The target is a bacterial 2-amino-3-ketobutyrate coenzyme A ligase.

Target sequence: MRQRSRPYLFSNTLAPAVAAGSIKAIELIENDTFLRDKLFENTKLFASLISDIGLEAEFKGSPIIPIMLYDEHKAVKMARLMYESGVYVVAFSYPVVPKGKARIRTQMSAALSTDDIRFVVEKFKEAKAKM

Starting minibinder sequence: SKAEDIAMLVYLLEAVKNGSGIIGNYKELERLKELVPEVVELMDKVMENQEDPEKVKELHKEIEKLLEEAIEKLLNQ

Backbone model:
């Protein structure tokens, strides 16, 4: 069987999903302590800033951070306000999650700058105020 | 740049595959609309259908396909 693509030069950083799905990208990130450290620092900063504006985040060291809103209508409204502000997030509610446990699930990336993170948190703050 | 565009598309693809939202800013959504306007149209539909998880799942699968095609196109330029 032939090699599926020529991913080596770009799939290290740019196109792992095209060549072999996400597995090679994850392996390369795990072998690059700088990118892994940047991901964890970005995640830690985001969770801290979200907590500072009074939103509840379930941070357990994963780059996937759920923001707990509990009420499904609040979660849907917040996701819509965020999208209107230029940030794509999606509400998760019953039956995907237990009734009364609605949330917005976010995912961090090592590619995000501190300014990107602060921008997003500011939009969450603005959305919270409009609730 | 081409590298920044690919990085944005890969991040979005991974987030969609994980059932997560992306974290970005206003300029990234504008750039995404320039590169892959069909994805933004599907994102609009996701927002309209958030109470229907099967429809959201279906729309996200369509988004995945379009992102994979866009990434491959950029890699072949």
């Amino acid at each position: 069987m032939r090699q599926r693509s020529r991913p080596y030069l770009f799939s290290n950083t740019l196109a792992p999903a095209v060549a072999a799905g996400s597995i090679k990208a994850i392996e390369l990130i795990e072998n690059d302590t700088f990118l892994r450290d940047k991901l964890f620092e970005n995640t830690k900063l985001f969770a801290s800033l979200i907590s500072d504006i009074g939103l509840e985040a379930e941070f357990k060291g994963s780059p996937i951070i759920p923001i707990m809103l509990y009420d499904e209508h609040k979660a849907v409204k917040m996701a819509r306000l965020m999208y209107e502000s230029g940030v794509y997030v999606v509400a998760f509610s019953y039956p995907v999650v237990p009734k009364g446990k609605a949330r917005i699930r976010t995912q961090m990336s090592a590619a995000l700058s501190t300014d990107d993170i602060r921008f997003v948190v500011e939009k969450f703050k603005e959305a919270k105020a409009k609730m | 740049s081409k590298a920044e565009d690919i990085a944005m598309l890969v991040y979005l693809l991974e987030a969609v595959k994980n059932g997560s939202g992306i974290i970005g800013n206003y300029k990234e959504l504008e750039r995404l609309k320039e590169l892959v306007p069909e994805v933004v149209e599907l994102m609009d539909k996701v927002m309209e259908n958030q109470e229907d998880p099967e429809k959201v799942k279906e729309l996200h699968k369509e988004i995945e396909k379009l992102l994979e095609e866009a990434i491959e196109k950029l890699l072949n330029q």

All structures and binding outcomes here are computed predictions, and none comes from an experiment.

## Design 1: two arginines

The binder takes Lys2→Arg + Tyr26→Arg. Lys2 has no stable contact, while Tyr26, in a loop, grazes target Ser85, Gly86 and Phe119. This form is predicted to grip the target less tightly than the start, which remains the incumbent. Arg26 brushes only target Phe119, and binder Glu51 gains a salt bridge to target Arg80. These small changes do not explain the decline.

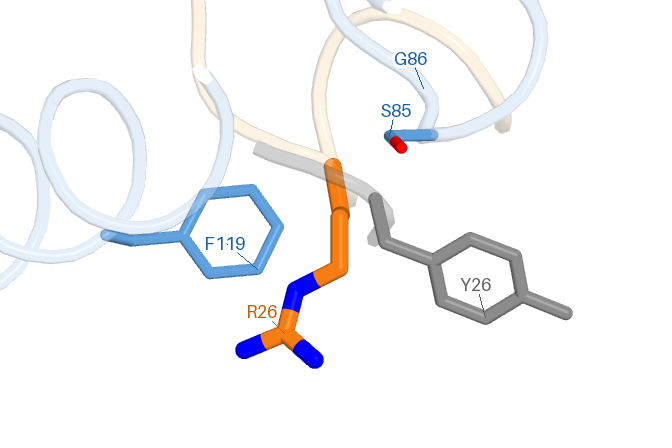
Tyr26→Arg beside target Ser85, Gly86 and Phe119, with the old side chain gray, the new one orange and target residues blue. The close-ups each come from a single predicted structure, whose polar contacts are dashed; the discussion ignores those that don't recur across predictions.

## Design 2: helix 1 and the loops

The edits are Val10→Glu + Ser20→Ala + Tyr26→Arg + Gln50→Met. Val10 has no lasting contact, Ser20 rests on target Arg105, and Tyr26 skims the surface. Gln50 lies against target Val76 and hydrogen-bonds to the backbone of target Ala91. The set leaves a stronger predicted binder, and all four edits carry forward in the new incumbent.

Met50 gives up the hydrogen bond but covers target Val76, Ala79, Val90 and Ala91. Ala20 adds target Thr106, Glu10 stays free and Arg26 remains peripheral. Binder Asn18 and Met47 also reach target Ile64 and Arg80, respectively. A flexible nonpolar chain on a nonpolar patch makes Met50 a plausible contributor, though no edit is isolated.

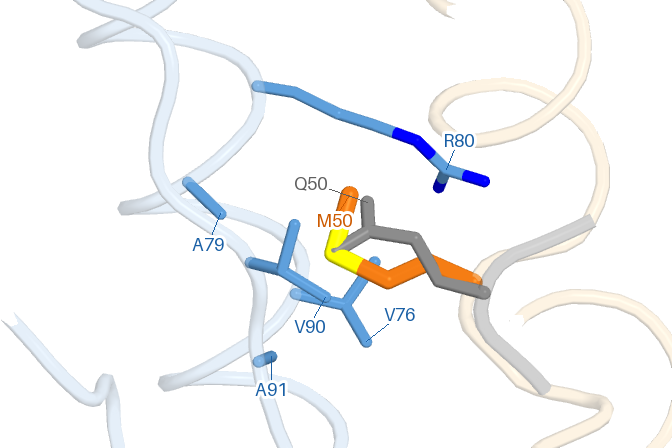
Gln50→Met among target Val76, Ala79, Arg80, Val90 and Ala91.

## Design 3: two aromatic rings

Leu13→Trp + Ala20→His changes a leucine with no steady target partner and an alanine that sits against target Arg105 and Thr106. The predicted classification is affinity-neutral, so the incumbent stays. Trp13 finds no partner. His20 meets target Ile64 and Arg105, while binder Asn18 loses target Ile64 and its hydrogen bond to target Gln107. The gains and losses may cancel.

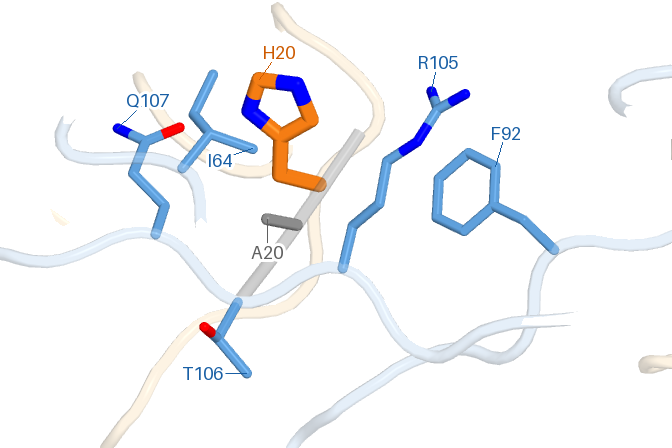
Ala20→His with target Ile64, Phe92, Arg105, Thr106 and Gln107.

## Design 4: four scattered positions

The edits are Tyr11→Phe + Arg26→Lys + Met50→Ile + Glu72→Tyr. Tyr11 hydrogen-bonds to the backbone of target Gln107 and leans on target Ser109 and Leu112. Met50 covers its nonpolar patch, Arg26 is peripheral and Glu72 is free. This form is modelled to grip far less tightly and is dropped.

Phe11, lacking the hydroxyl, keeps only target Ser109. Ile50 touches target Val76, Arg80 and Val90 but loses both alanines, and Lys26 and Tyr72 hold no contact. Branched isoleucine may fit the patch less well than methionine, but its cost cannot be separated from the rest.

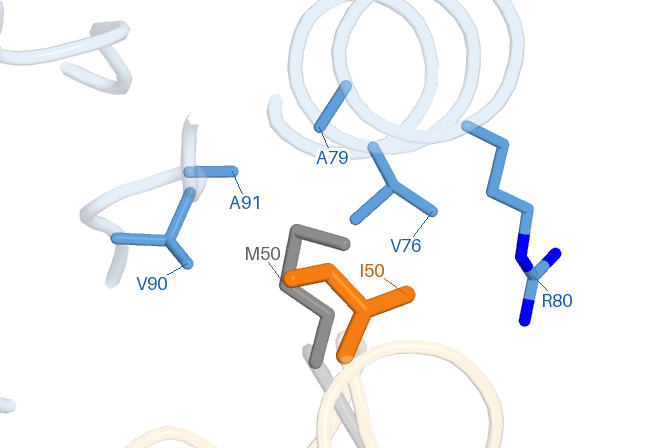
Met50→Ile among target Val76, Ala79, Arg80, Val90 and Ala91.

## Design 5: larger side chains

Next is Asn25→Tyr + Val40→Ile + Pro53→Leu + Glu69→Arg. Asn25 rests on target Phe119, Val40 grazes target Tyr83, Pro53 meets target Pro95 and Val96, and Glu69 is free. The edits leave an about equally good predicted binder and are not kept.

Tyr25 keeps target Phe119 and adds hydrogen bonds to target Asp115 and Asp116. Leu53 exchanges target Pro95 for Ser93, and the other two positions change little. The new bonds may only repay the cost of removing water from polar groups.

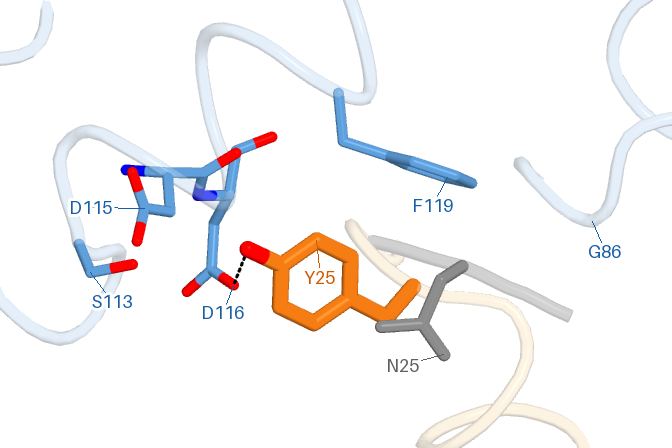
Asn25→Tyr near target Gly86, Ser113, Asp115, Asp116 and Phe119.

## Design 6: aspartate in helix 1

In Ala15→Asp + Glu69→Asn, only Ala15 starts with a partner, target Gln107. The mutant is classed as affinity-reducing in the prediction, and the incumbent stands. The binder shifts, leaving Asp15 in only faint contact with target Gln107. Binder Tyr11 loses its hydrogen bond to that residue, and binder Asn18 and Ala20 lose target Ile64 and Arg105, respectively. A carboxylate probably fits poorly where a methyl group sat.

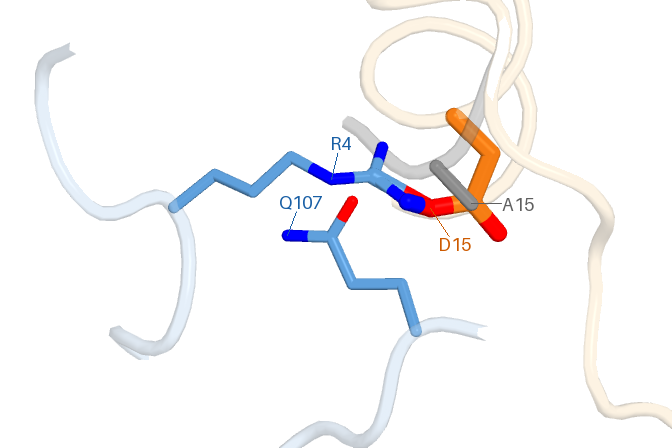
Ala15→Asp with target Arg4 and Gln107.

## Design 7: two shorter side chains

Ile23→Val + Glu68→Asp trims a carbon from each residue. Glu68 is free. In the incumbent's model Ile23 only skims target Gly86, Val87 and Tyr88, although the starting model nests it among other, mostly nonpolar residues. This form is predicted to grip about as tightly and is not adopted. Val23 brushes target Val120 and Asp68 stays free. A loosely seated side chain may have little to lose by shortening.

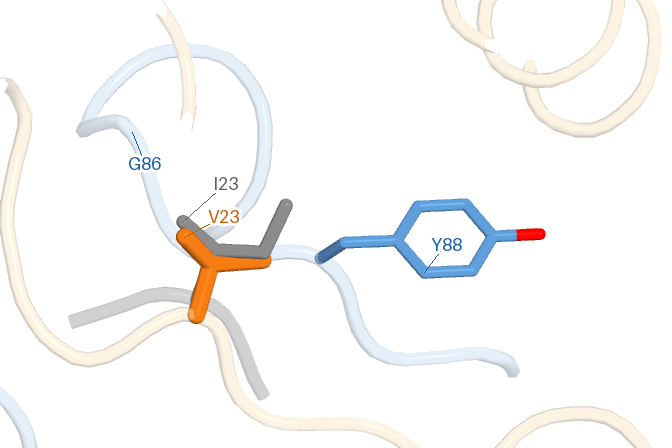
Ile23→Val beside target Gly86 and Tyr88.

## Design 8: phenylalanine in helix 3

Val46→Phe + Lys65→Leu replaces a valine pressed against target Tyr88 and a lysine with no stable contact. The pair leaves a far weaker predicted binder and is discarded. The binder cannot be placed reliably on the target, so there are no new contacts to read. The likeliest inference is that the ring overfills a valine-sized space, though Leu65 may contribute.

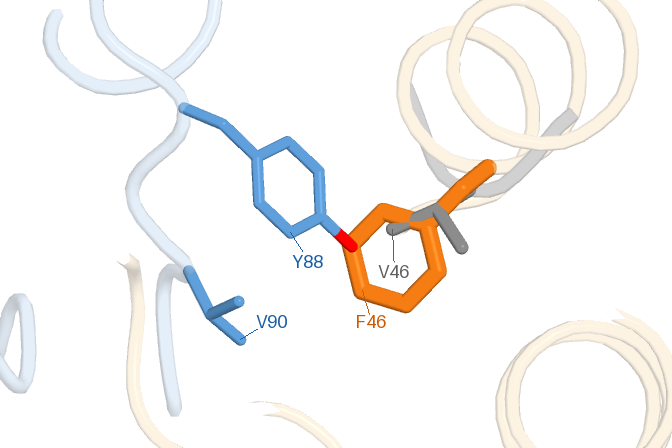
Val46→Phe with target Tyr88 and Val90.

## Design 9: positions 17 and 47

The edits are Lys17→Thr + Met47→Leu. Lys17 is free, while Met47 lies across target Arg80, Tyr83 and Tyr88 and makes a backbone hydrogen bond to that arginine. The predicted classification is strongly affinity-reducing, and neither edit is kept.

Thr17 remains free. Leu47 retains the hydrogen bond and both tyrosines but no longer nestles against target Arg80. Methionine's reach and flexibility may matter, although this modest contact change does not fully explain so large a drop.

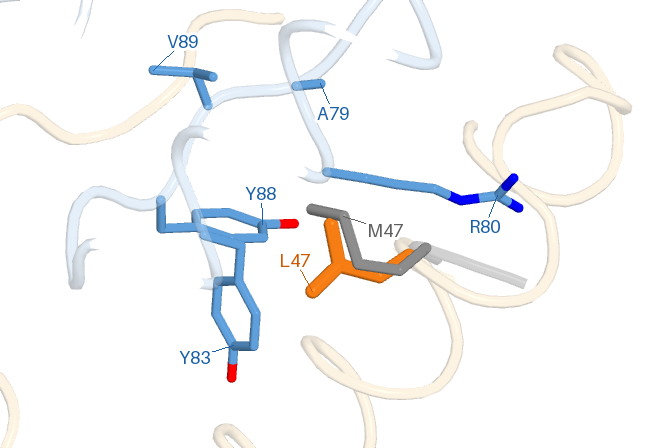
Met47→Leu among target Ala79, Arg80, Tyr83, Tyr88 and Val89.

## Design 10: asparagine in helix 1

Tyr11→Asn + Glu69→Lys changes the free Glu69 and removes the tyrosine touching target Gln107, Ser109 and Leu112. This form is expected to grip about as tightly, so the incumbent stays. Asn11 sits against target Ser109 and hydrogen-bonds to it, while Lys69 is free. The new bond may compensate for the lost contacts, suggesting that position 11 can do without a ring.

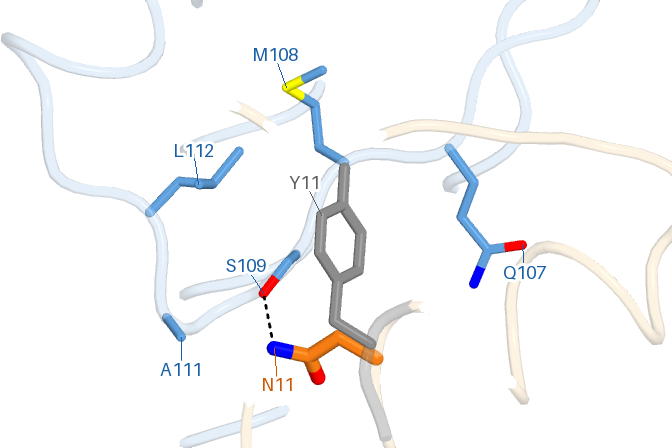
Tyr11→Asn beside target Gln107, Met108, Ser109, Ala111 and Leu112.

## Design 11: helices 3 and 4

Glu48→Ala + Val56→Ser alters residues that lightly touch target Arg80 and Val90, respectively. The edits leave a weaker computed binder and are set aside. Ala48 still grazes the arginine, Ser56 loses contact, and binder Pro53 comes away from target Val96. Either weaker charge attraction or looser nonpolar packing around helix 4 could be responsible.

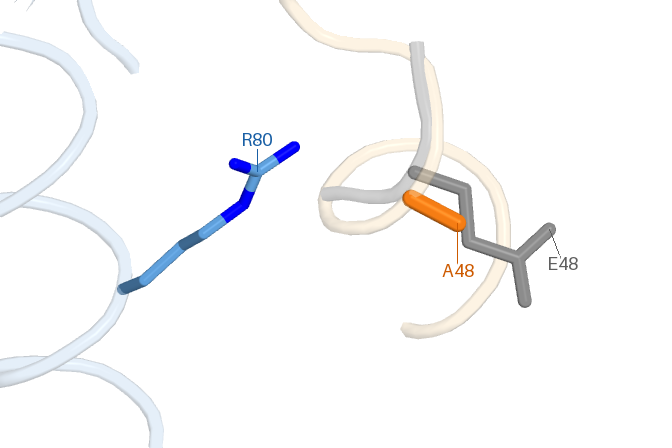
Glu48→Ala next to target Arg80.

## Design 12: positions 25 and 28

The edits are Asn25→Ser + Glu28→Gly. Asn25 rests on target Phe119, and Glu28, in helix 2, lies near target Asp116. The predicted classification is affinity-enhancing, and both edits carry forward in the new incumbent.

Ser25 only brushes target Asp116 and Phe119, Gly28 has no steady contact, and binder Arg26 now settles against target Phe119. Relief of repulsion between two carboxylates is a likely reason, though the smaller residues may also let the loop adjust, and neither edit is tested alone.

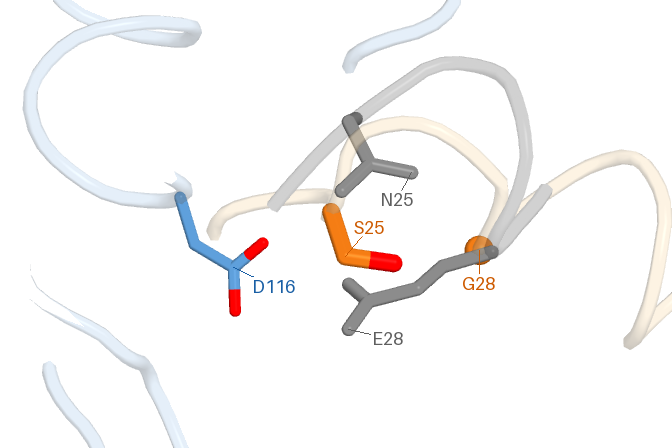
Asn25→Ser + Glu28→Gly near target Asp116, with the old binder laid onto the new pose.

## Design 13: two prolines and helix 3

The edits are Gly21→Pro + Leu29→Pro + Met43→Leu + Asp44→Asn. Gly21 pairs backbone to backbone with target Arg105 and Gln107. Leu29, Met43 and Asp44 surround target Tyr83, with Leu29 also meeting target Gly86 and Met43 target Tyr88. This form is predicted to grip far less tightly, and the incumbent stands.

The pose moves. Pro21 touches target Val89 and Thr106 without the backbone bonds, Pro29 loses contact, Leu43 keeps only target Tyr88, and Asn44 keeps only a hydrogen bond to target Tyr83. Binder Ala15 and Asn18 both release target Gln107. Proline lacks an amide hydrogen, so it plausibly disrupts both the loop pairing and helix 2, but the four effects cannot be separated.

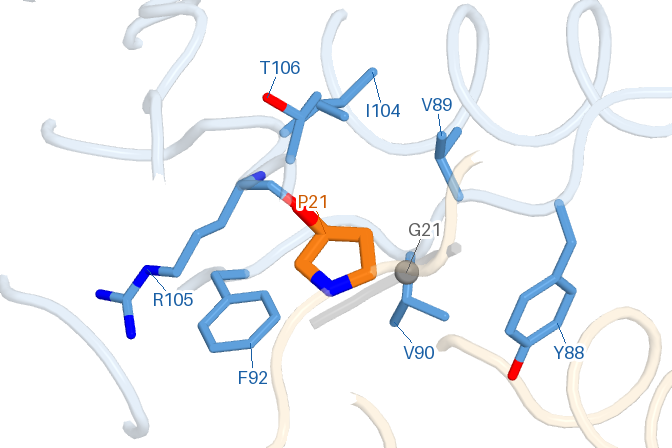
Gly21→Pro among target Tyr88, Val89, Val90, Phe92, Ile104, Arg105 and Thr106.

## Design 14: charges on helix 4

Glu69→Lys + Lys73→Arg changes two residues with no lasting target contact. The pair leaves an about equally good predicted binder and is not kept. Neither new side chain engages the target, which probably explains the tie, although binder Ile22 loses its packing against target Tyr88.

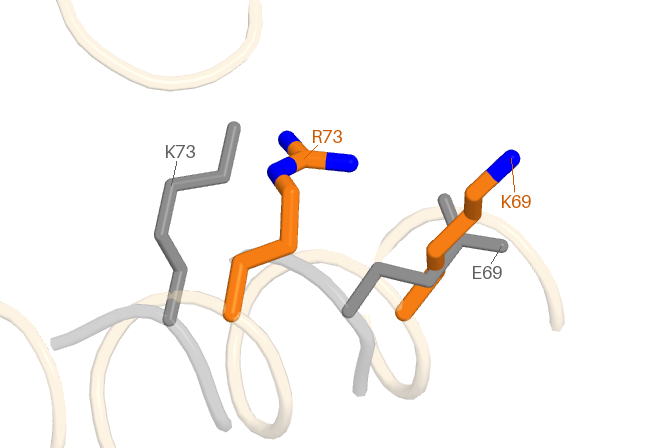
Glu69→Lys + Lys73→Arg, with no target residue close enough to draw.

## Design 15: positions 11 and 24

The edits are Tyr11→Asp + Gly24→Leu. Tyr11 now lies along target Gln107, Met108, Ser109 and Leu112, keeping its hydrogen bond, and Gly24 skims target Val87, Asp116, Phe119 and Val120. The computed classification is strongly affinity-reducing, so both edits are dropped.

Asp11 touches and hydrogen-bonds to target Ser109 alone, and Leu24 grazes target Gly86 and Val87. Binder Ile22 loses its backbone bond and packing with target Tyr88, and binder Arg26 leaves target Phe119. Asn11 makes the same contacts as Asp11 without a penalty in design 10, so the added charge or the bulk at position 24 is a likelier cause than the missing ring.

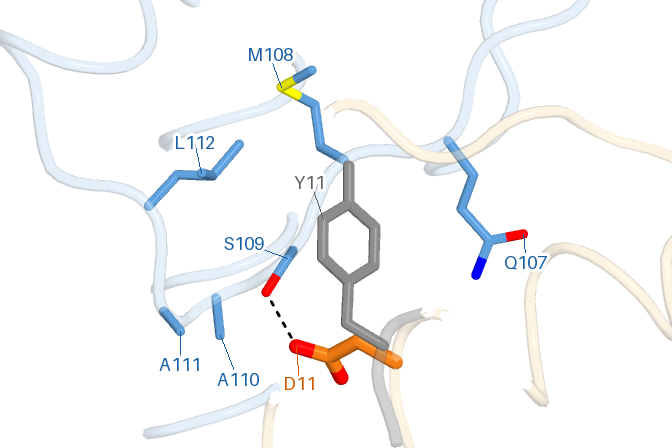
Tyr11→Asp beside target Gln107, Met108, Ser109, Ala110, Ala111 and Leu112.

## Design 16: the loop and helix 3

Next is Ala20→Gly + Ser25→Ile + Val40→Thr + Asp44→Ser. Ala20 rests on target Arg105, and Ser25 brushes target Asp116 and Phe119. Val40 grazes target Tyr83, which Asp44 both leans on and hydrogen-bonds to. This form is modelled to grip less tightly and is not adopted.

Gly20 only skims target Val90 and Phe92, Ile25 meets target Asp116, Thr40 remains marginal and Ser44 keeps just the hydrogen bond. Binder Tyr11, Ala15 and Leu29 lose target Leu112, Gln107 and Tyr83, respectively. These scattered losses probably outweigh a new backbone bond between binder Arg26 and target Gly86.

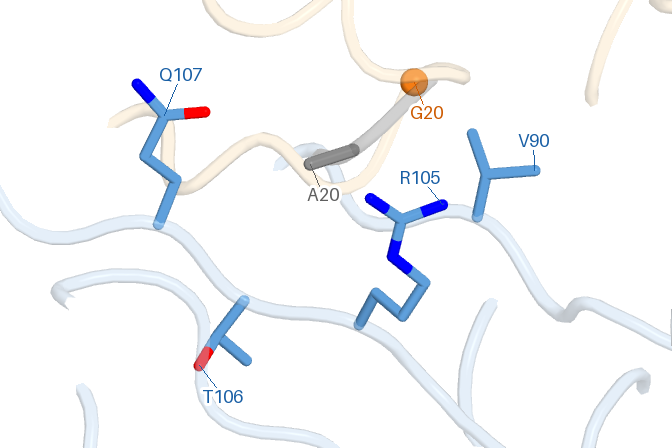
Ala20→Gly with target Val90, Arg105, Thr106 and Gln107.

## Design 17: positions 24 and 59

Gly24→Leu + Leu59→Tyr replaces the glycine that skims target Val87, Asp116, Phe119 and Val120, along with a leucine that has no steady partner. The edits leave a weaker predicted binder, and the incumbent stays.

Tyr59 finds no partner, and Leu24 again grazes target Gly86 and Val87. Binder Ile23, Arg26 and Leu29 lose target Phe46, Phe119 and Tyr83, respectively. Both designs carrying Leu24 decline and lose neighbouring contacts, suggesting that bulk here unseats the loop.

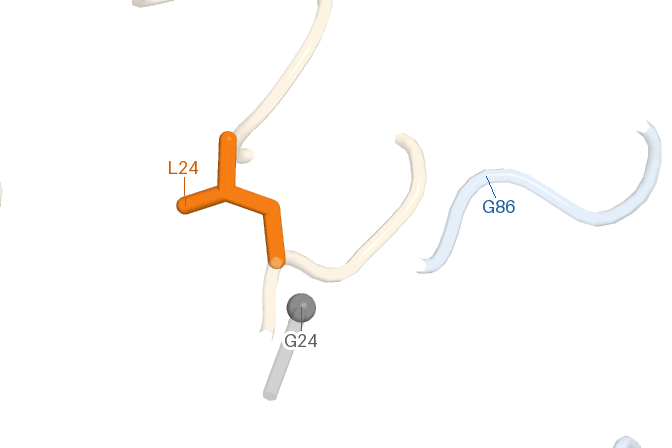
Gly24→Leu next to target Gly86.

## The final design

Design 12 is the overall best and is predicted to bind far better than the start. It carries Val10→Glu + Ser20→Ala + Asn25→Ser + Tyr26→Arg + Glu28→Gly + Gln50→Met, and its interface is modelled with confidence.

Final sequence: SKAEDIAMLEYLLEAVKNGAGIIGSRKGLERLKELVPEVVELMDKVMENMEDPEKVKELHKEIEKLLEEAIEKLLNQ

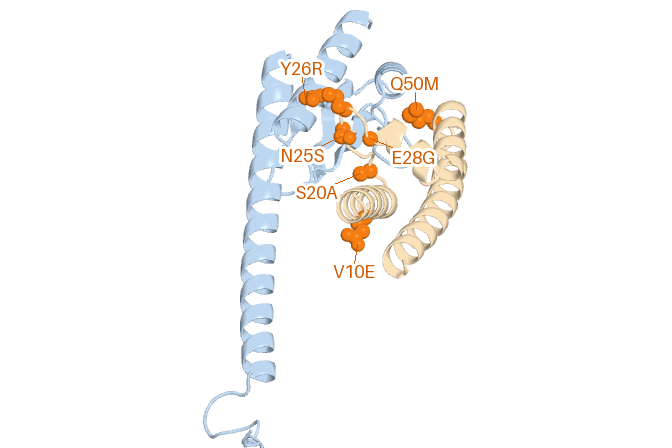
The final complex, with the target pale blue, the binder pale orange and side chains that differ from the start as orange spheres.

## What this target wants

The predictions favor a binder loop that pairs with the target's backbone, through Gly21 to target Arg105 and Gln107 and through Ile22 to target Tyr88. Nonpolar Ile23 sits among target Phe46, Thr106, Met108, Leu112 and Val120. Small residues appear to suit binder positions 15 and 24, and position 11 accepts tyrosine or asparagine, both uncharged hydrogen-bonding residues.

They also favor nonpolar cover for target Tyr83 and Tyr88, supplied by binder Leu29, Met43, compact Val46 and flexible Met47, with hydrogen bonds from binder Asp44 and His60. Binder Met50 spans target Val76, Ala79, Val90 and Ala91, and binder Glu51 forms a salt bridge with target Arg80.

Every design combines edits, so preferences at single positions remain inferences. With that limit, the predictions favor keeping binder acids away from position 15 and from target Asp116, and avoiding proline at 21 and 29, bulk at 24 and 46, and branched replacements for the methionines at 47 and 50.